# An antibody Fv against a Streptomyces carrier domain

Let us begin with the surface that the antibody covered. It was a mostly helical face of a carrier domain-containing protein from Streptomyces, where exposed hydrophobic side chains lay among acidic residues and arginines.

The target sequence was: MRHTDDGPAAPTAALEDLVRERLAERVGRDLARSITREDKFFELGIDSLDIVTVLATLERECAVERIADGELWDVADSVGALVRHLSEHGRLPGEAR

The starting Fv was: VH: EVQLVESGGGLVQPGGSLRLSCAASGFTISDYSIHWVRQAPGKGLEWVAATIPELDFTTYADSVKGRFTISADTSKNTAYLQMNSLRAEDTAVYYCARALSPDTTYMAYWGQGTLVTVSS VL: DIQMTQSPSSLSASVGDRVTITCRASQSIGNNLAWYQQKPGKAPKLLIYSASTLQSGVPSRFSGSRSGTDFTLTISSLQPEDFATYYCQQISFPFTFGQGTKVEIK

This is the structural model for those sequences.
Amino acid sequence: MRHTDDGPAAPTAALEDLVRERLAERVGRDLARSITREDKFFELGIDSLDIVTVLATLERECAVERIADGELWDVADSVGALVRHLSEHGRLPGEAR
Amino acid sequence: EVQLVESGGGLVQPGGSLRLSCAASGFTISDYSIHWVRQAPGKGLEWVAATIPELDFTTYADSVKGRFTISADTSKNTAYLQMNSLRAEDTAVYYCARALSPDTTYMAYWGQGTLVTVSS
Amino acid sequence: DIQMTQSPSSLSASVGDRVTITCRASQSIGNNLAWYQQKPGKAPKLLIYSASTLQSGVPSRFSGSRSGTDFTLTISSLQPEDFATYYCQQISFPFTFGQGTKVEIK
């Protein structure tokens, strides 16, 4: 299991929904919904611009500082990686009160 | 008409520095990815660096990380490649290129190239 | 890192020949592949993007196809202006060019 009912499920699930929504704007709803958290973007034909665009949008929406170039491809290569990065460094829109 | 014109190439000693310019016309540089691609004499193409100015994003080939810096000055509609700690293997013609569209990174428009020679 | 293995390194052909150049990605990249043509002393020219989409102004004798991680550029009937070096490039994990294929006149 990738998560439990009591774990970080609520904030992680909301972050995952947001990640998938921003990904859908680049690659289409069908692909964004079908990707597992572990699937690597480059294996699915998602290109570098798609990844960078999604990440930049999410960083702005979740108040996350820009990642150093050398680390980008380690933290942005899958849905799960993006969710983990945002969970560790950001917050959901509207929760930063 | 889309144009890219590179300048700033020349002869430089190992360990030296050089700044290349890519003057853009016919489009707004911040709307597209801009790339530097180099080609050593008699060799193939090697991608060097890219910037997406609107996203404040840069990325580099491993061979140049920490030594080269790509940037853009929107007010001058110009991209730059600052090259530090130059080595003999950096000797190449350097091209700048613009993406086909704002939504892709396929390199559709290219400058004429500028030669950088790193020699003692 | 995604490696792009291009073959052959060179080939000799006559005007009118069908020419096939292949490029293999070390990992799946979907259709995120371009083909470029370069003539001596000139900048590269984009021929095909998204594996099979012909760039505007490129003659229809050029075509691209994909089978898994294998990509093919085909020139159906080689013309004198087609003698050049051809490169593939992936755009899934920043960018990697193949080593190039030089097409020479026989």

Every structure and outcome here came from computer modeling, and none was measured in an experiment. Numbering runs sequentially along each chain, without an antibody scheme.

In the starting model, heavy-chain L55 and F57 in CDR-H2 together covered target V52, T53 and L72, while CDR-H3 reached target L49 and R26. The light-chain loops met the target between F42 and S48, and at W73. Each design was built on the best one so far, the reference, and compared with it.

## The heavy-chain loops and the hydrophobic patch

The first design combined heavy-chain L55K, F57D, T59W and P102D, and the modeling suggested that it loosened binding greatly. No reliable docking emerged, so we can reason only from the old contacts. Charges replaced the leucine and phenylalanine that had covered target V52, and burying unpaired charge is costly. The threonine that had hydrogen-bonded to target D69 was also gone.

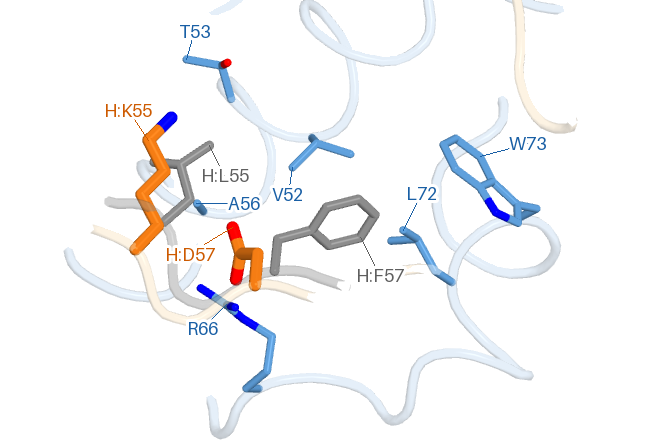
Heavy-chain L55K and F57D are laid onto the reference pose near target V52, T53 and L72, with old side chains gray, new ones orange and target residues blue. In every panel, a dashed line is a polar contact in that particular model; the discussion ignores those that don't recur across predictions.

Next came heavy-chain F57N with light-chain S28D and F93S. Predicted affinity worsened sharply, and the model could not place the antibody with confidence. Small polar groups replaced the rings that had rested on target V52, L72 and W73, plausibly costing hydrophobic contact. The new aspartate may also have repelled target E43.

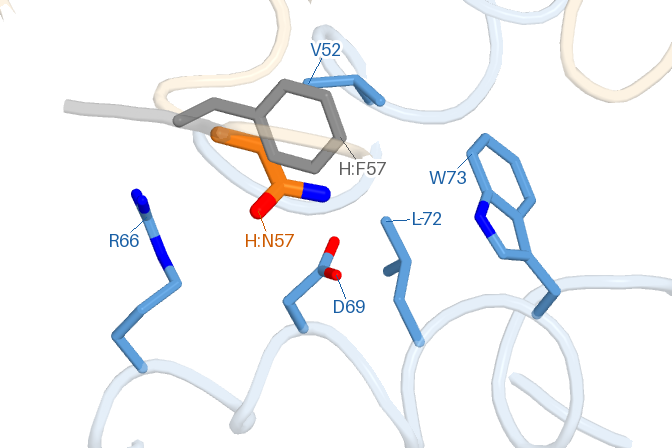
Heavy-chain F57N is overlaid on the reference pose beside target V52 and L72.

With heavy-chain D56G, F57Y and T104V, predicted engagement of the target waned greatly, and the binding geometry was uncertain. Heavy-chain D56 had bonded to target R66 through its backbone, which glycine could also do, though glycine may have made the loop too flexible. Heavy-chain T104 had only grazed target L49.

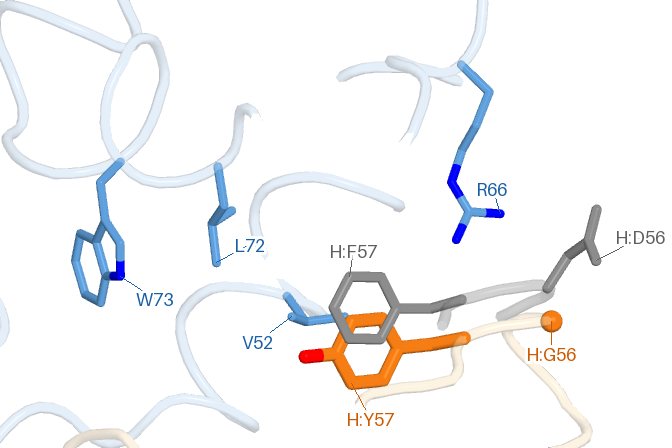
Heavy-chain F57Y and D56G appear with target V52, R66 and L72.

Through heavy-chain P53V, T105L and A108G, the predicted interaction was reinforced, and this design became the reference. In CDR-H3, T105 had rested on target L49, whereas leucine covered both S48 and L49, probably a better match for that nonpolar spot. The other substituted positions made no lasting contact, though they may have contributed indirectly. Elsewhere, heavy-chain K65 gained a salt bridge to target E71, heavy-chain D62 came near that same acid, and heavy-chain T59 lost its bond to target D69.

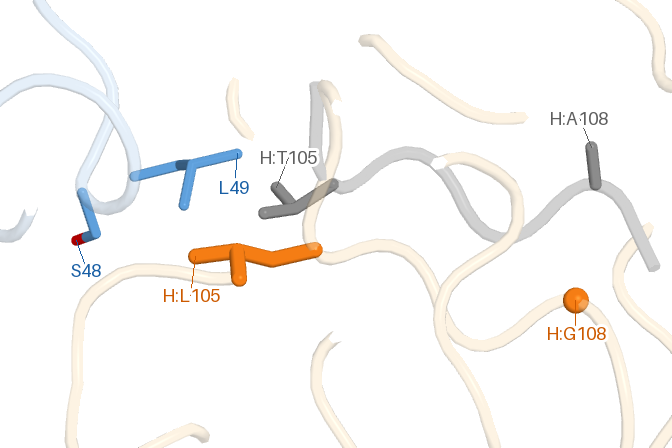
Heavy-chain T105L and A108G are shown with target S48 and L49.

## CDR-L3 and the surface around target S48

Under heavy-chain P102S and D103G with light-chain P94I, computed binding was far worse. The isoleucine gained contact with target L72, and both heavy-chain positions still only brushed target L49. However, heavy-chain L55 left target V52 and A56, and the salt bridge to target E71 disappeared. Removing prolines and adding glycine may have relaxed the loops.

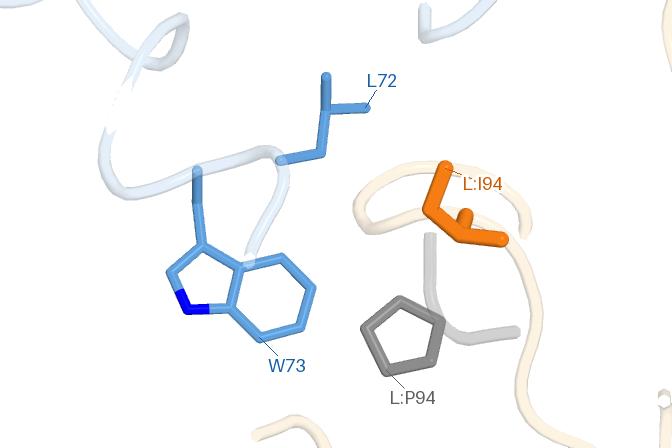
Light-chain P94I is shown beside target L72 and W73.

The design carrying heavy-chain L55Q and L105F with light-chain G30N and F93L was predicted to underperform the reference by far, and gave no trustworthy complex. Heavy-chain L55 had covered target V52, T53 and A56, and light-chain F93 had lain against target S48, V52 and L72. Polar glutamine and a smaller leucine may have covered this patch poorly.

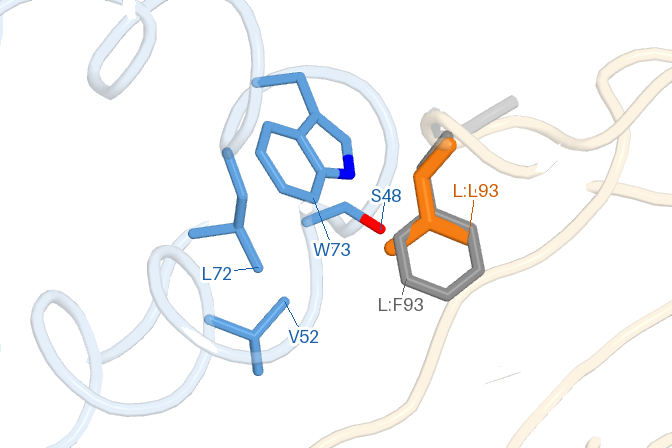
Light-chain F93L appears among target S48, V52, L72 and W73.

For heavy-chain I29V with light-chain G30A, S92N and F95M, the modeled complex suggested tighter binding, and all were carried forward. Light-chain S92 had only skimmed the target. Asparagine packed against target F42 and D47 and hydrogen-bonded to the S48 backbone, so its longer reach was a plausible contributor. The alanine made glancing contacts, and the valine and methionine no steady ones. Heavy-chain T59 regained target D69, and heavy-chain K65 moved its salt bridge there from E71.

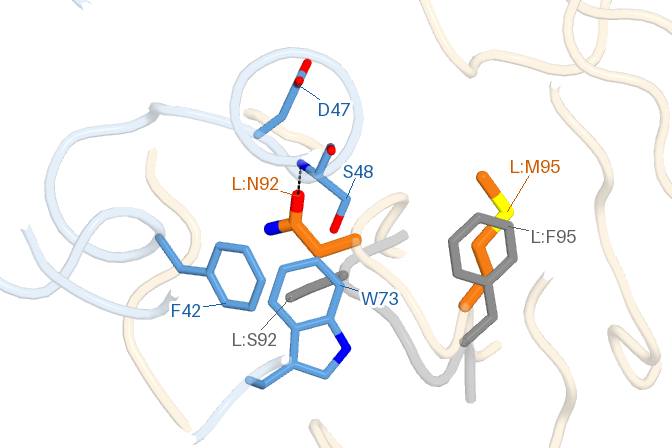
Light-chain S92N and F95M are drawn with target F42, D47 and S48.

Then came heavy-chain F57I with light-chain I91L and F93D. Expected affinity fell steeply, leaving no dependable structure. Light-chain I91 had leaned on target D47, and light-chain F93 on target S48 and W73. Aspartate traded a ring for a negative charge near an acidic region, while isoleucine may have fitted target V52 and L72 less well than phenylalanine.

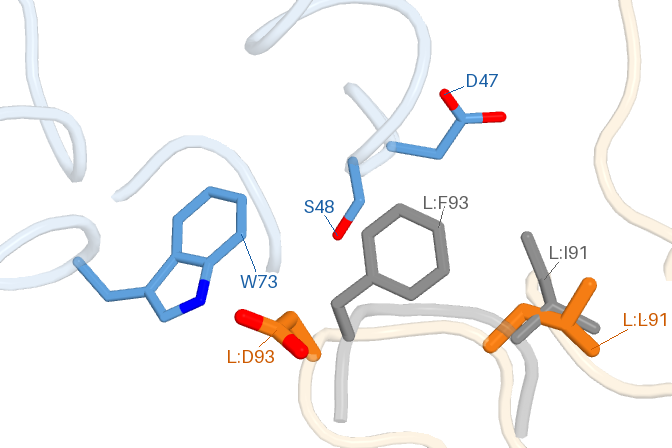
Light-chain F93D and I91L are superimposed on the reference pose near target D47, S48 and W73.

## CDR-L1, CDR-H3 and the rim

With heavy-chain T28S and S101T and light-chain S28N and L33V, modeled engagement intensified, making this the reference. Light-chain N28 rested on target E43 just as serine had, and the other positions had no stable contact before or after. These local contacts did not explain the gain. An indirect effect was possible, since heavy-chain D103 recovered its starting salt bridge to target R26 and light-chain I2 reached target F42.

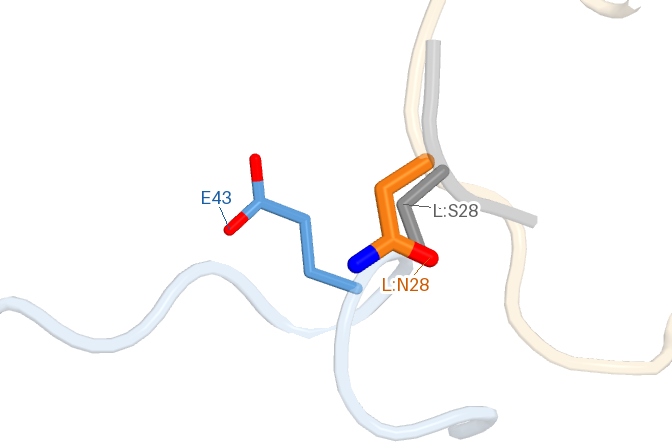
Light-chain S28N is shown next to target E43.

Due to heavy-chain T104S and L105T with light-chain N28S and N92S, the computed interaction was severely undermined. Heavy-chain position 104 stayed marginal, and light-chain position 28 kept target E43. But heavy-chain T105 now scarcely reached target L49, and light-chain S92 lost the asparagine's packing and hydrogen bond. Bonds to target D69 and G45 also vanished. This supported the value of the longer side chains without isolating either.

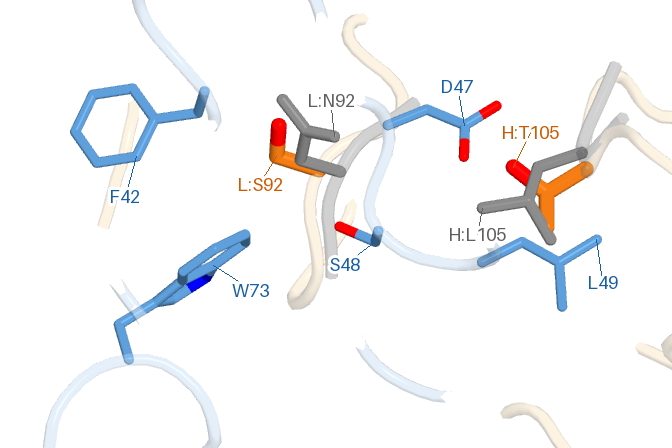
Light-chain N92S and heavy-chain L105T appear with target F42, D47, S48 and L49.

## CDR-H2 and CDR-L3 around target V52 and W73

Under heavy-chain L55P, D56Y and F57Y with light-chain F93L, predicted binding was worse. The tyrosines added packing around target A68, but proline traded target T53 for A56 and lost the backbone bond to R66. The light-chain leucine kept its backbone bonds yet no longer packed against target W73. The hydrogen bond and salt bridge to target D69 went too, and the added packing apparently did not compensate.

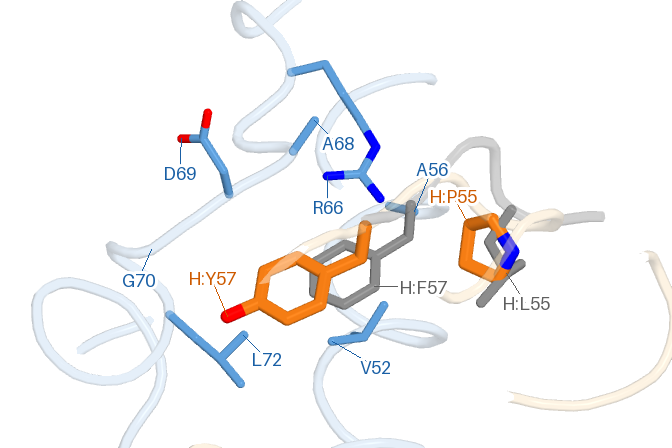
Heavy-chain F57Y and L55P are drawn with target V52, A56, A68, D69 and L72.

A related design, heavy-chain D56Y and F57Y with light-chain F93S, was computed to fall far short of the reference. The tyrosines preserved the old contacts with target R66, V52 and L72. Serine still touched target W73 but lost the backbone bond to it and the packing on S48. Such modest changes explained little of the drop, although serine presumably buried less surface than a ring.

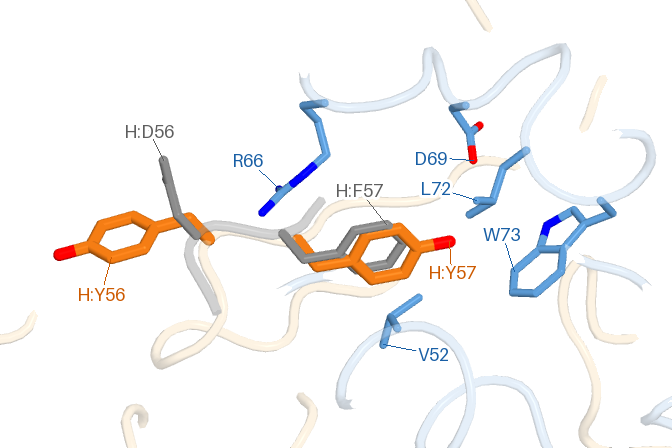
Heavy-chain F57Y and D56Y are shown near target V52, R66 and L72.

For heavy-chain L55H and T59K with light-chain N92L, the model pointed to much looser binding. Histidine lay against target T53 and A56 but left V52. Lysine, despite its complementary charge, hardly met target D69, where threonine had made a hydrogen bond. The light-chain leucine packed against target F42 and W73 but had no amide to offer the S48 backbone.

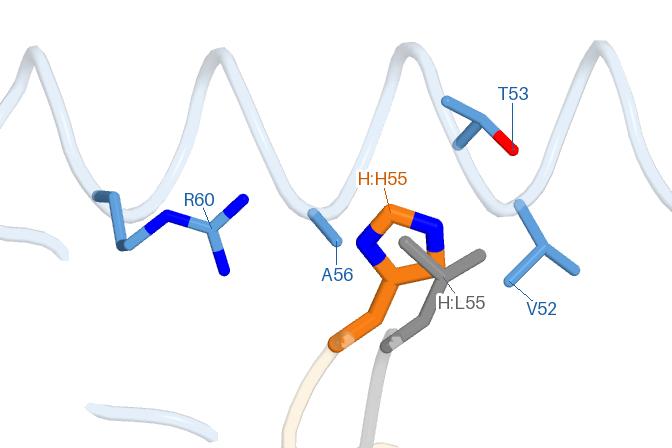
Heavy-chain L55H appears beside target V52, T53 and A56.

Another design brought heavy-chain T58L, T59E and L105I with light-chain N92Q. Predicted affinity dropped markedly. Neither heavy-chain L58 nor E59 held a contact, and the glutamate may have been repelled by target D69. Isoleucine kept target S48 but lost L49, and the backbone bonds to target R66 disappeared. Glutamine retained an amide yet missed the target S48 backbone, suggesting that length mattered as well as chemistry.

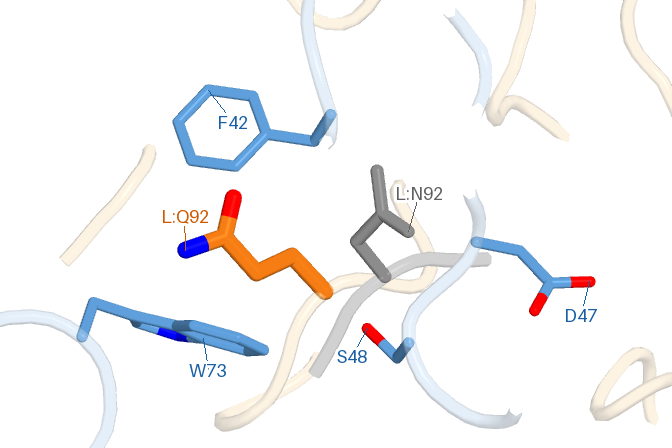
Light-chain N92Q is drawn among target F42, D47, S48 and W73.

With heavy-chain L55V and T59Y and light-chain I91V and F93H, expected engagement waned. The heavy-chain valine touched target A56 in place of V52 and T53, and the light-chain valine lost target D47, so both may have been too short. Tyrosine exchanged the bond to target D69 for packing on W73. Histidine hydrogen-bonded to that tryptophan, but light-chain N92 lost its bond to target S48.

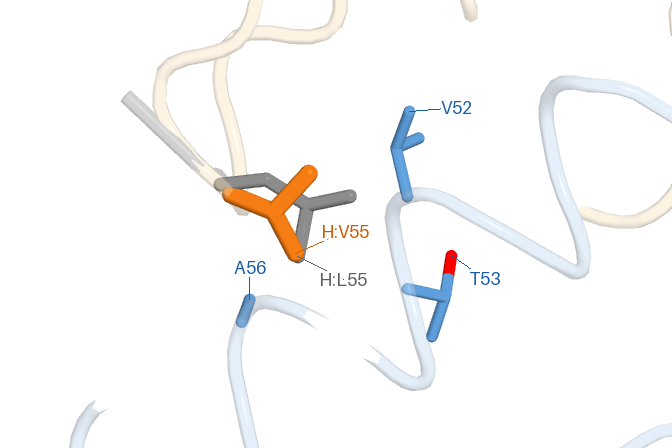
Heavy-chain L55V is shown with target V52, T53 and A56.

Owing to heavy-chain I52V, F57Y and T104D with light-chain F93R, the predicted interaction was greatly weakened, and no convincing arrangement emerged. Heavy-chain I52 and T104 had sat at the fringe of target L49. A charge beside that leucine, and another replacing the ring against target W73, may have suited these nonpolar surfaces poorly.

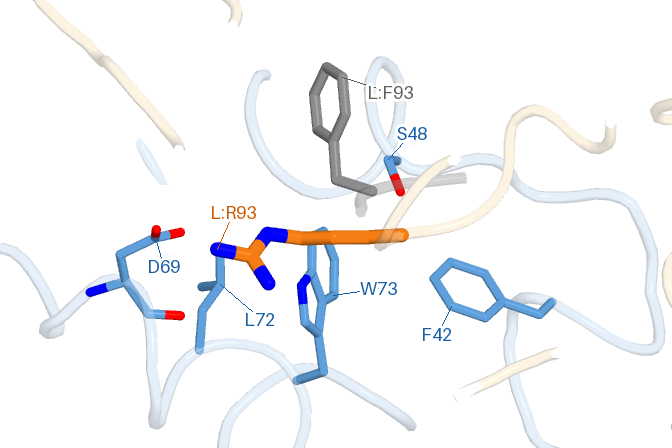
Light-chain F93R is laid onto the reference pose near target S48, L72 and W73.

## What this surface asked of a binder

The best design was the ninth, predicted to bind far better than the start. It carried heavy-chain T28S, I29V, P53V, S101T, T105L and A108G, and light-chain S28N, G30A, L33V, S92N and F95M.

Its sequence was: VH: EVQLVESGGGLVQPGGSLRLSCAASGFSVSDYSIHWVRQAPGKGLEWVAATIVELDFTTYADSVKGRFTISADTSKNTAYLQMNSLRAEDTAVYYCARALTPDTLYMGYWGQGTLVTVSS VL: DIQMTQSPSSLSASVGDRVTITCRASQNIANNVAWYQQKPGKAPKLLIYSASTLQSGVPSRFSGSRSGTDFTLTISSLQPEDFATYYCQQINFPMTFGQGTKVEIK

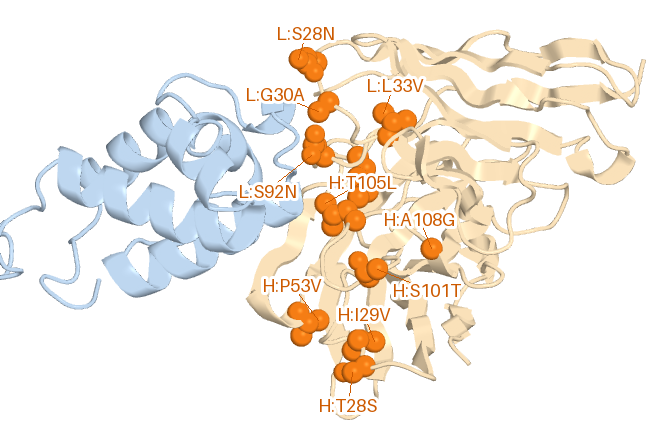
The whole final complex is shown with the target pale blue, the binder pale orange and side chains that differ from the start as orange spheres.

So what should we take away? Substitutions always came in groups, so each preference remained an inference. The predictions favored hydrophobic cover: leucine at heavy-chain 55 on target V52 and T53, phenylalanine at heavy-chain 57 on target V52 and L72, leucine at heavy-chain 105 on target S48 and L49, and phenylalanine at light-chain 93 on target S48 and W73.

Around that core, they favored polar groups of suitable reach. Light-chain N92 and N32 bonded to the target backbone at S48 and G45, with light-chain I91 resting on target D47. Heavy-chain T59 and K65 paired with target D69, and heavy-chain D103 with target R26.

The predictions argued against putting charged or small polar side chains on the hydrophobic patch, or acids beside the target's acids. Every design that replaced heavy-chain L55, F57 or T59, or light-chain F93, fared worse in the models, even when the substitution looked conservative or added a contact.